Designing a minibinder for a bacterial sensor protein

The surface this binder covers is a mostly helical patch on a sensor protein from Gammaproteobacteria, with hydrophobic side chains in the middle and charged ones at the rim. The binder is an 88-residue miniprotein. Every structure and outcome here comes from computer prediction, and none is measured at the bench.

Target, possibly one domain of the full protein: MSIVLSQVGRDLQIFNSLKANMADYLLLDGELCANVQGNLMDEMLITIIQGHAQRLGMKTIAGPVVLPLVMDTLSGIGVDLIYGDVIADAQPLDLLVNSSYFAIN

Starting binder: SSEKLQQVFELARALGLTAAEFADAMRRVARRNFGIVLDAVVEDDGEEYTIIFSRADNPNPGRLRLDPDTDITDASLADRLEALRRAA

Predicted structure:
Amino acid sequence: MSIVLSQVGRDLQIFNSLKANMADYLLLDGELCANVQGNLMDEMLITIIQGHAQRLGMKTIAGPVVLPLVMDTLSGIGVDLIYGDVIADAQPLDLLVNSSYFAIN
Amino acid sequence: SSEKLQQVFELARALGLTAAEFADAMRRVARRNFGIVLDAVVEDDGEEYTIIFSRADNPNPGRLRLDPDTDITDASLADRLEALRRAA
């Protein structure tokens, strides 16, 4: 889990990268999102990041999301958008052509 | 483990979050995963935060103390929150 400390530093770099390109969006770390189900401290971390993004007027994007239970957890936290195979499995094909990100809040 | 909790505290510090905002995150997680409403008491000595959680409806029998030095895993955190749930 030193990955989480390094990724927090990398997450700060992701904040800067997103800020430089898309001031309104913050992309959550994919490994953090993938582990959120069943990991209370990872859930706390995402919850803190989500609250911070919200205070800055930023929307959050999480992914890739594969499992519906992960999507439900991220929705419960308040994450705004997701991407990943969970969307492809749940939608008609013509909707997939028109959207890479799906609003869950 | 304690390393993951320390990273949560360090992120909160880096983002300028108050202990109250950290406590709010914990309340949300506890409500979502265990259906319990926590109260929090913040002890701030100017250098570090210590947060003491208890059930809002029954503060006496159980408490959960968290600070950056707390040695706790996800599994033991889950056990501690379940103990608070049962203590009502």

At the start, binder helix 1 lies along target Met41, Leu45, Ile49 and His52. Helix 2 covers target Leu40, Glu43, Met44, Thr47 and Ile48, and helix 3 meets target Asn39, Leu40 and Met41. Each round is compared with the working design, the best so far. Residues belong to the binder unless marked as the target's.

Round 1. Does Leu15Gln + Leu81Ile render the binder less effective at binding the target? Result: Yes, it is predicted to be far less effective. Leu15, in helix 1, rests against target His52, whereas glutamine only grazes target Asn16. In helix 3, isoleucine loses Leu81's faint contact with target Leu40. Packing elsewhere also thins, including Leu11 against target Ile49. A polar amide may be a poor substitute for leucine at 15, though either change could contribute. The starting binder remains the working design.

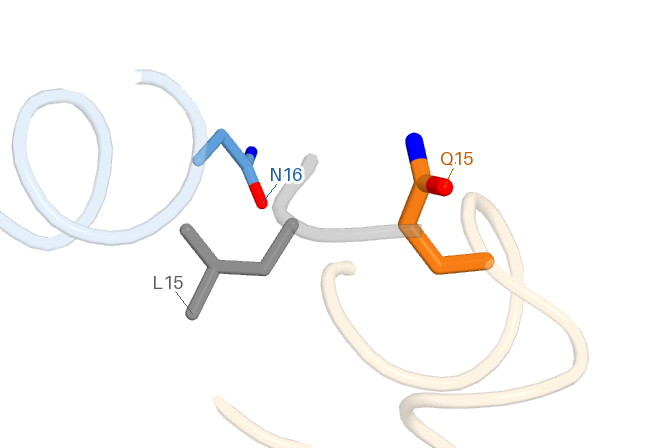
Leu15Gln near target Asn16, with the old side chain in gray, the new one in orange and target residues in blue. Dashes in these pictures mark polar contacts in a single prediction; the text counts only contacts that most of the models share.

Round 2. Up, down, or flat: predicted binding after Ile72Pro + Asp74Ser? Result: About flat. Asp74, in helix 3, sits against target Asn39 and Met41 and hydrogen-bonds to the backbone of target Leu40 and Met41. Serine keeps none of this, and proline gives up the light touch of loop residue Ile72 on target Met41. The contacts do not explain why these losses cost so little. The working design is unchanged.

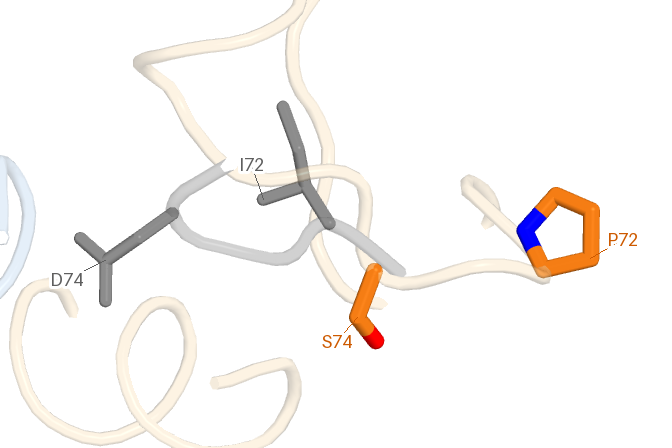
The site of Ile72Pro + Asp74Ser, with no target residue near enough to draw.

Round 3. Is predicted binding to the target diminished in the Gln7Glu + Asp74Leu variant? Result: Yes, diminished. Leucine still packs against target Met41, but its side chain cannot form Asp74's hydrogen bonds. Glu7, in helix 1, brushes target Arg10, where glutamine had no stable contact. Since the serine variant lost the same bonds without penalty, a bulkier hydrophobic group at 74 is a likelier cause than the lost bonds alone. Neither change is kept.

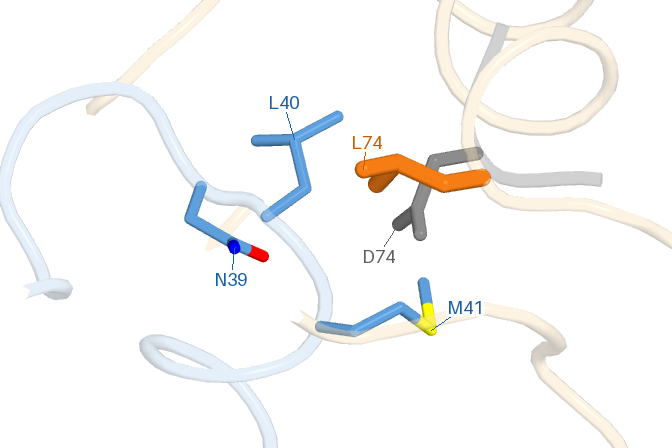
Asp74Leu beside target Asn39, Leu40 and Met41.

Round 4. If Leu11Met + Leu77Pro is introduced, does predicted binding go down? Result: Yes, it drops sharply. Leu11 in helix 1 packs against target Leu45 and Ile49, and Leu77 in helix 3 against target Leu40 and Met41. Neither replacement holds a contact, and the binder shifts on the target. Proline lacks a backbone NH and may distort helix 3, but the methionine's share cannot be separated out. Both are discarded.

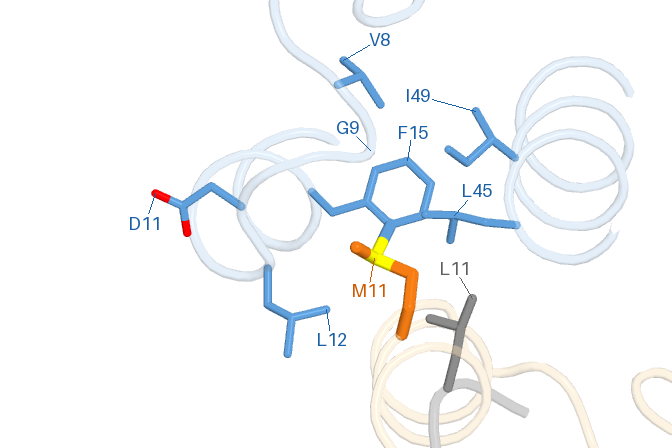
Leu11Met with nearby target residues, including Leu12, Phe15, Leu45 and Ile49.

Round 5. Does Phe22Asp + Arg32Lys make the binder less effective? Result: Yes, the prediction is far poorer, and the binder cannot be placed reliably. Both positions lie in helix 2. Phe22 covers target Met44 and Ile48, while Arg32 forms a salt bridge with target Glu43 and leans on target Thr73 and Gly76. Lysine preserves the charge, so putting a carboxylate against hydrophobic side chains is the more likely culprit. The pair is dropped.

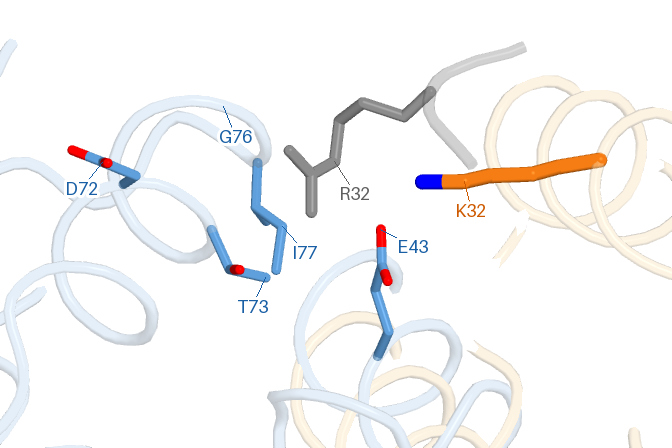
Arg32Lys shown with target Glu43, Thr73, Gly76 and Ile77.

Round 6. Up, down, or flat: expected binding after Leu77Tyr + Ala78Lys? Result: Far down, with no dependable binding position. In the working design, Leu77 fits against target Leu40 and Met41, and its neighbour Ala78 just reaches target Leu40. Both replacements are larger and more polar, and probably suit this hydrophobic spot poorly. Neither goes forward.

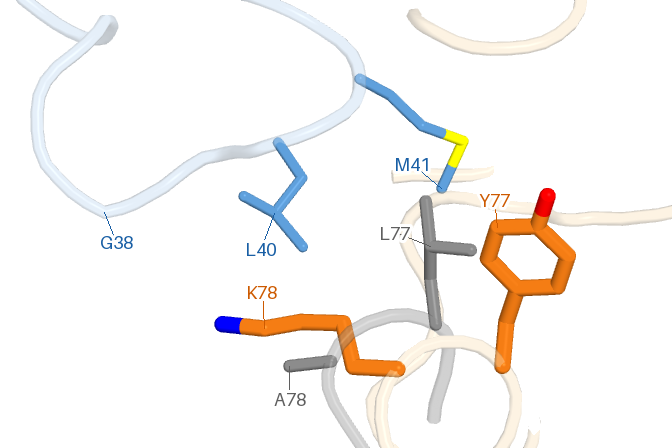
Leu77Tyr + Ala78Lys shown with target Gly38, Leu40 and Met41.

Round 7. Is modelled binding diminished in the Ser1Ile + Leu15Phe variant? Result: Yes, diminished. Position 1, at the tip of the chain, has no lasting target contact either way. The new ring at 15 keeps leucine's contact with target His52 and also reaches target Phe15 and Leu18. The contacts do not account for the decline, and they show that touching more of the target need not improve a design. The working design stands.

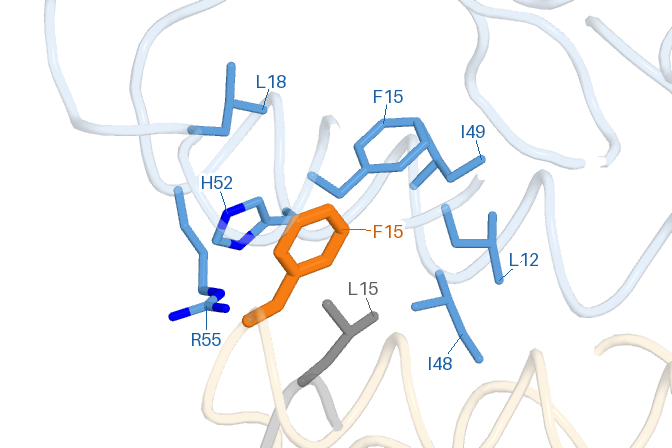
Leu15Phe among target residues including Phe15, Leu18 and His52.

Round 8. With Glu21Asp + Leu77Gln, does predicted binding go down? Result: Yes, steeply, and no trustworthy arrangement of the complex emerges. Glu21, in helix 2, forms a salt bridge with target Arg55, which the shorter aspartate may struggle to reach. Glutamine puts a polar group where Leu77 meets target Leu40 and Met41. Rounds 4 and 6 make position 77 the stronger suspect. Both changes are set aside.

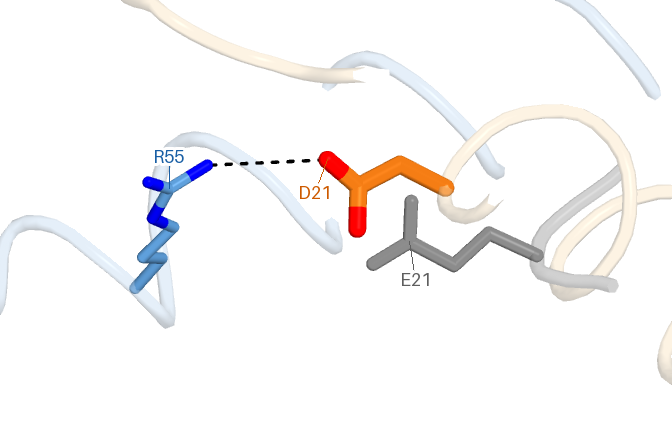
Glu21Asp with target Arg55.

Round 9. Does Val29Phe + Ile72Leu leave the binder less effective? Result: Yes, much less effective in the prediction. Phenylalanine touches the same residues as Val29 does from helix 2: target Leu40, Glu43 and Met44. Position 72 still only skims target Met41. However, Ala25 loses target Thr47 and Leu77 loses target Leu40, which suggests that the large ring props the surfaces apart. The variant is not kept.

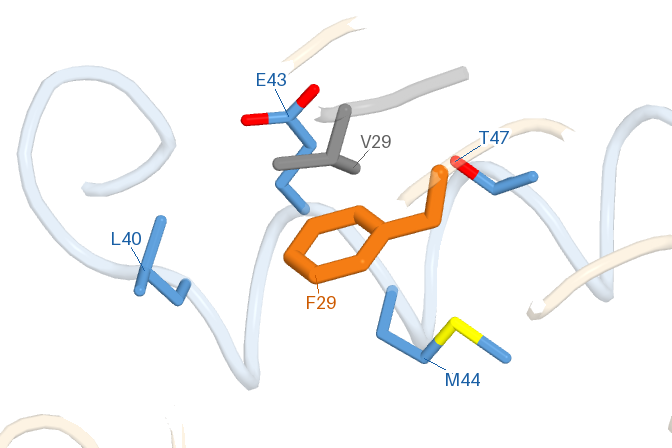
Val29Phe against target Leu40, Glu43, Met44 and Thr47.

Round 10. Up, down, or flat: computed binding after Glu10Pro + Val29Thr? Result: Down a long way, with the binder's placement left uncertain. Glu10 has no regular contact with the target, but proline there could break helix 1. Threonine matches valine's shape while bringing a hydroxyl next to target Leu40 and Met44. Either could be responsible, and neither is retained.

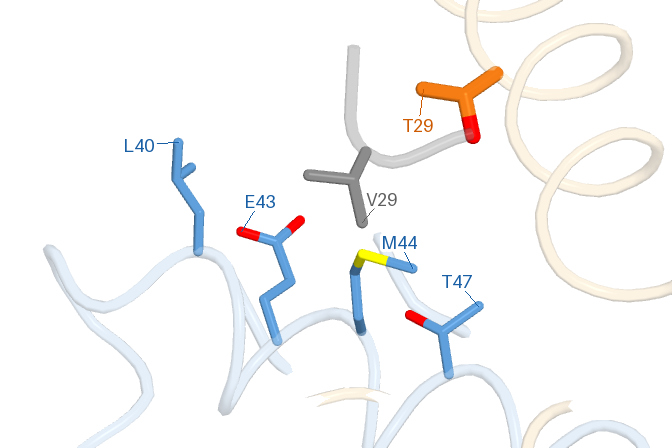
Val29Thr shown with target Leu40, Glu43, Met44 and Thr47.

Round 11. Is expected binding diminished in the Glu10Arg + Leu77Lys variant? Result: Yes, greatly. Position 10 stays clear of the target, while lysine abandons Leu77's packing against target Leu40 and Met41. The binder moves, and Lys4 loses its salt bridge with target Asp42. A charge at 77 probably cannot stand in for leucine on this nonpolar surface. The working design is still the starting binder.

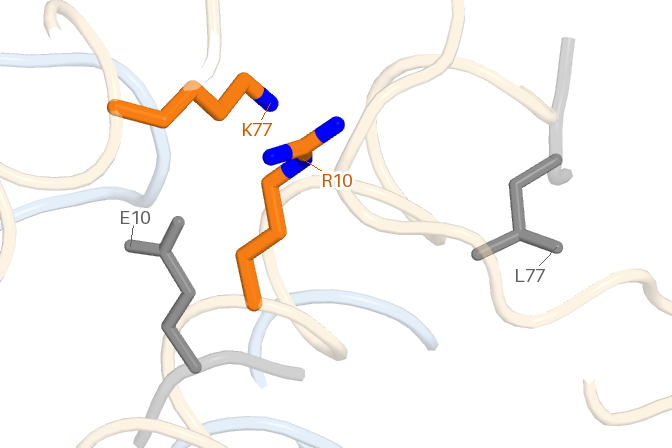
The sites of Glu10Arg + Leu77Lys, with no target residue near enough to draw.

Round 12. If Asp69Gly + Thr70Ser is introduced, does predicted binding go down? Result: No, it goes up. Both positions lie in the loop before helix 3, and neither holds a target contact before or after. In helix 1, Glu3 gains a salt bridge with target Arg10 and packs against target Met41, while Lys4 lets go of target Met41 and Asp42, and Leu11 of target Ile49. A more flexible loop may help the helices settle, but the contacts give no direct explanation. This variant becomes the working design.

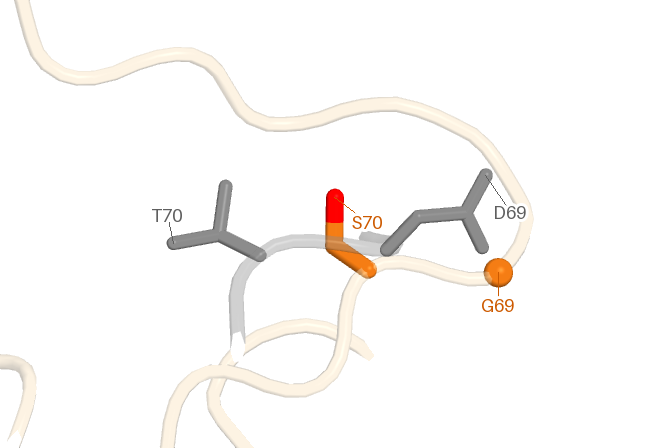
The site of Asp69Gly + Thr70Ser, with no target residue near enough to draw.

Round 13. Does Met26Phe + Asp74Tyr render the binder less effective? Result: Yes, it is modelled as less effective. Position 26, in helix 2, packs against target Met44 with either side chain. Tyr74 lies along target Gly38, Asn39 and Leu40, trading aspartate's hydrogen bonds to the target backbone for one to target Glu43. As in round 3, bulk at 74 may be unwelcome, though Phe26 could share the blame. Neither is carried forward.

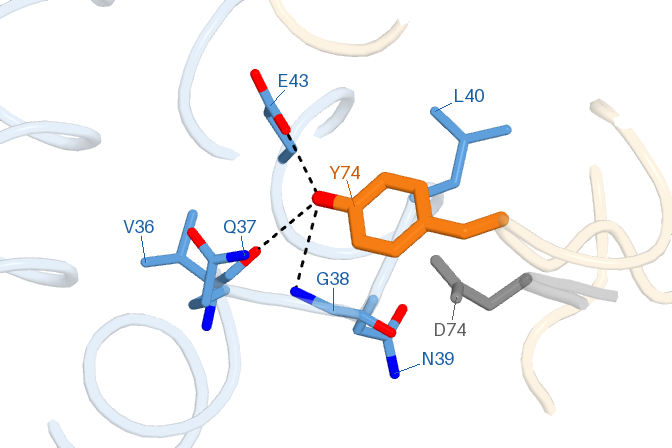
Asp74Tyr with target residues including Gly38, Asn39, Leu40 and Glu43.

Round 14. Up, down, or flat: predicted binding after Val8Asp + Arg32Leu? Result: Sharply down, and no reliable complex is found. In the working design, Val8 of helix 1 nestles against target Met41 and Met44, a poor setting for a charge. Arg32 pairs with target Glu43 and hydrogen-bonds to the backbone of target Gly76, and a leucine side chain can do neither. Both mismatches plausibly matter, and the pair is discarded.

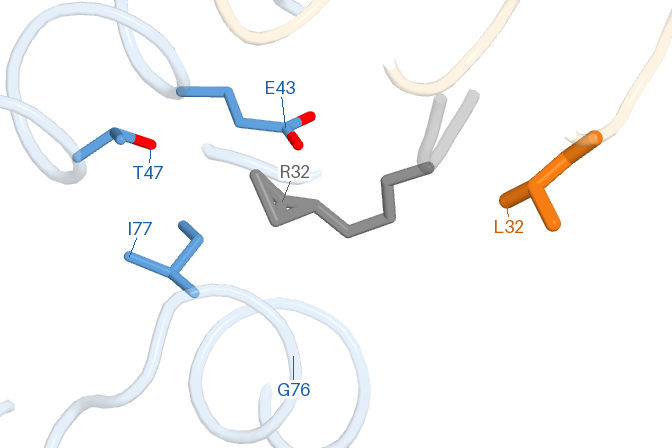
Arg32Leu shown with target Glu43, Thr47, Gly76 and Ile77.

Round 15. Is computed binding diminished in the Glu21Gln + Ile72Phe variant? Result: No, it is enhanced. In the working design, Glu21 no longer holds target Arg55, and the neutral glutamine now packs against it. Phe72, like isoleucine, only brushes target Met41. Lys4 recovers target Met41 and Asp42, and Val8 gains target Leu45, while Glu3 gives up its contacts. A negative charge at 21 appears dispensable, though the gain cannot be assigned to one change. Both join the working design.

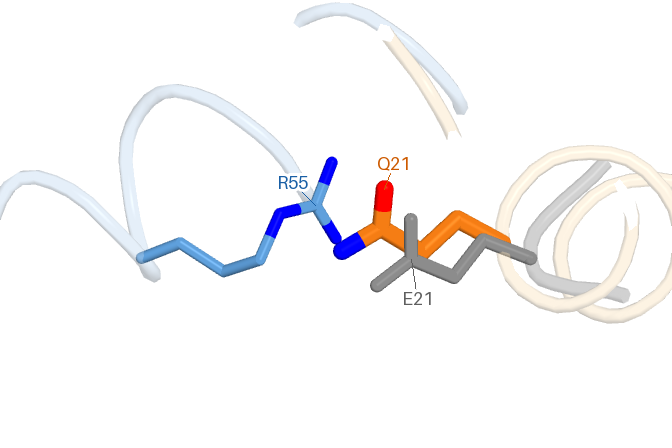
Glu21Gln beside target Arg55.

Round 16. With Leu5Ile + Val29Tyr, does modelled binding go down? Result: Yes, it falls a long way. Position 5, in helix 1, stays against target Met41. Tyr29 keeps valine's contacts with target Glu43 and Met44 and adds packing and a backbone hydrogen bond with target Leu40. Yet Ala25 loses target Met44, Arg28 loses target Thr47, and Asp74 loses target Asn39. As in round 9, a ring at 29 seems to displace its neighbours. The working design stands.

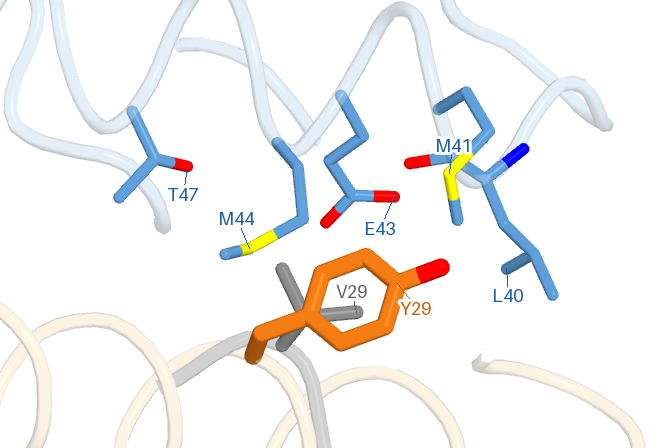
Val29Tyr among target Leu40, Met41, Glu43, Met44 and Thr47.

Round 17. Does Leu15Met + Arg28Ile make the binder less effective? Result: Yes, less effective as predicted. Methionine keeps Leu15's contacts with target Phe15 and His52 and adds target Ile48. Isoleucine, like Arg28 in helix 2, rests on target Thr47. The start of helix 1 changes partners: Ser1 and Glu3 gain polar contacts, while Lys4 loses target Met41 and Asp42, and Val8 loses target Leu45. Leucine's shape may seat this helix better, but the cause is not isolated. Neither change is kept.

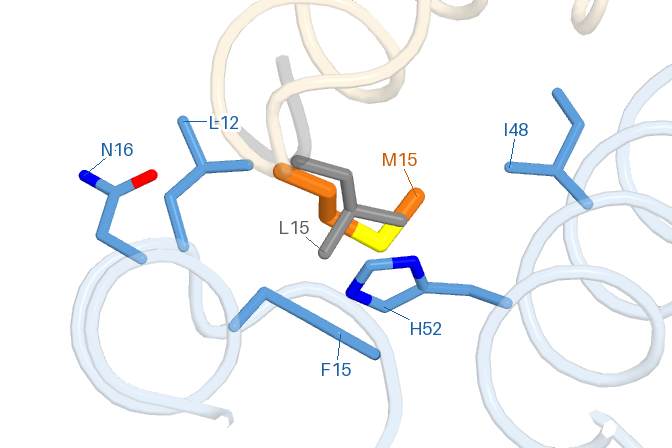
Leu15Met with target residues including Phe15, Ile48 and His52.

The best design overall comes from round 15 and carries Glu21Gln + Asp69Gly + Thr70Ser + Ile72Phe. It is predicted to bind better than the start, and its interface is modelled with confidence.

Final binder: SSEKLQQVFELARALGLTAAQFADAMRRVARRNFGIVLDAVVEDDGEEYTIIFSRADNPNPGRLRLDPGSDFTDASLADRLEALRRAA

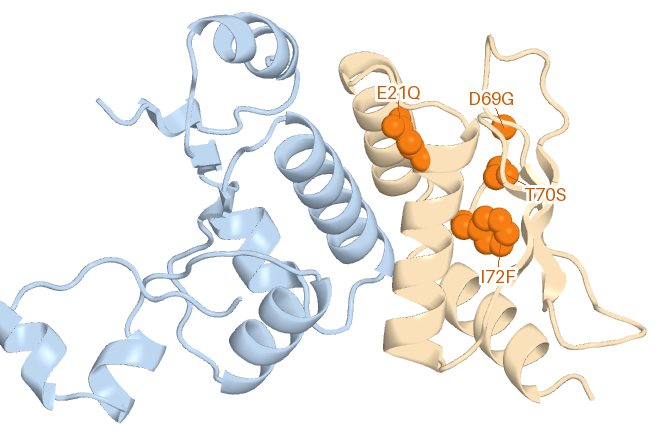
The final complex, with the target in pale blue, the binder in pale orange and the side chains that differ from the start as orange spheres.

What does this target want from a binder? The predictions favor well-fitted hydrophobic cover for target Leu40, Met41, Met44, Leu45, Ile48 and Ile49. Leu5, Val8 and Leu11 supply it from helix 1, Leu17 from the following loop, Phe22, Met26, Val29 and Phe34 from helix 2, and Leu77 from helix 3. Because changes come in pairs, the firmest lessons are the repeated ones: every variant that replaces Leu77 or Val29 fares far worse, and none that replaces Leu15, next to target His52, matches the working design.

Around the rim, the predictions favor Lys4 by target Asp42, Arg32 and Asn33 near target Glu43, and a small polar residue at 74, aspartate or perhaps serine, by target Asn39. Glutamine at 21 suits target Arg55, and the loop before helix 3 offers room for change, with Gly69, Ser70 and Phe72 all in the best design. The predictions argue against charged or polar groups on the hydrophobic patch, proline within the helices, rings at 29 and bulk at 74, even when a larger side chain adds contacts.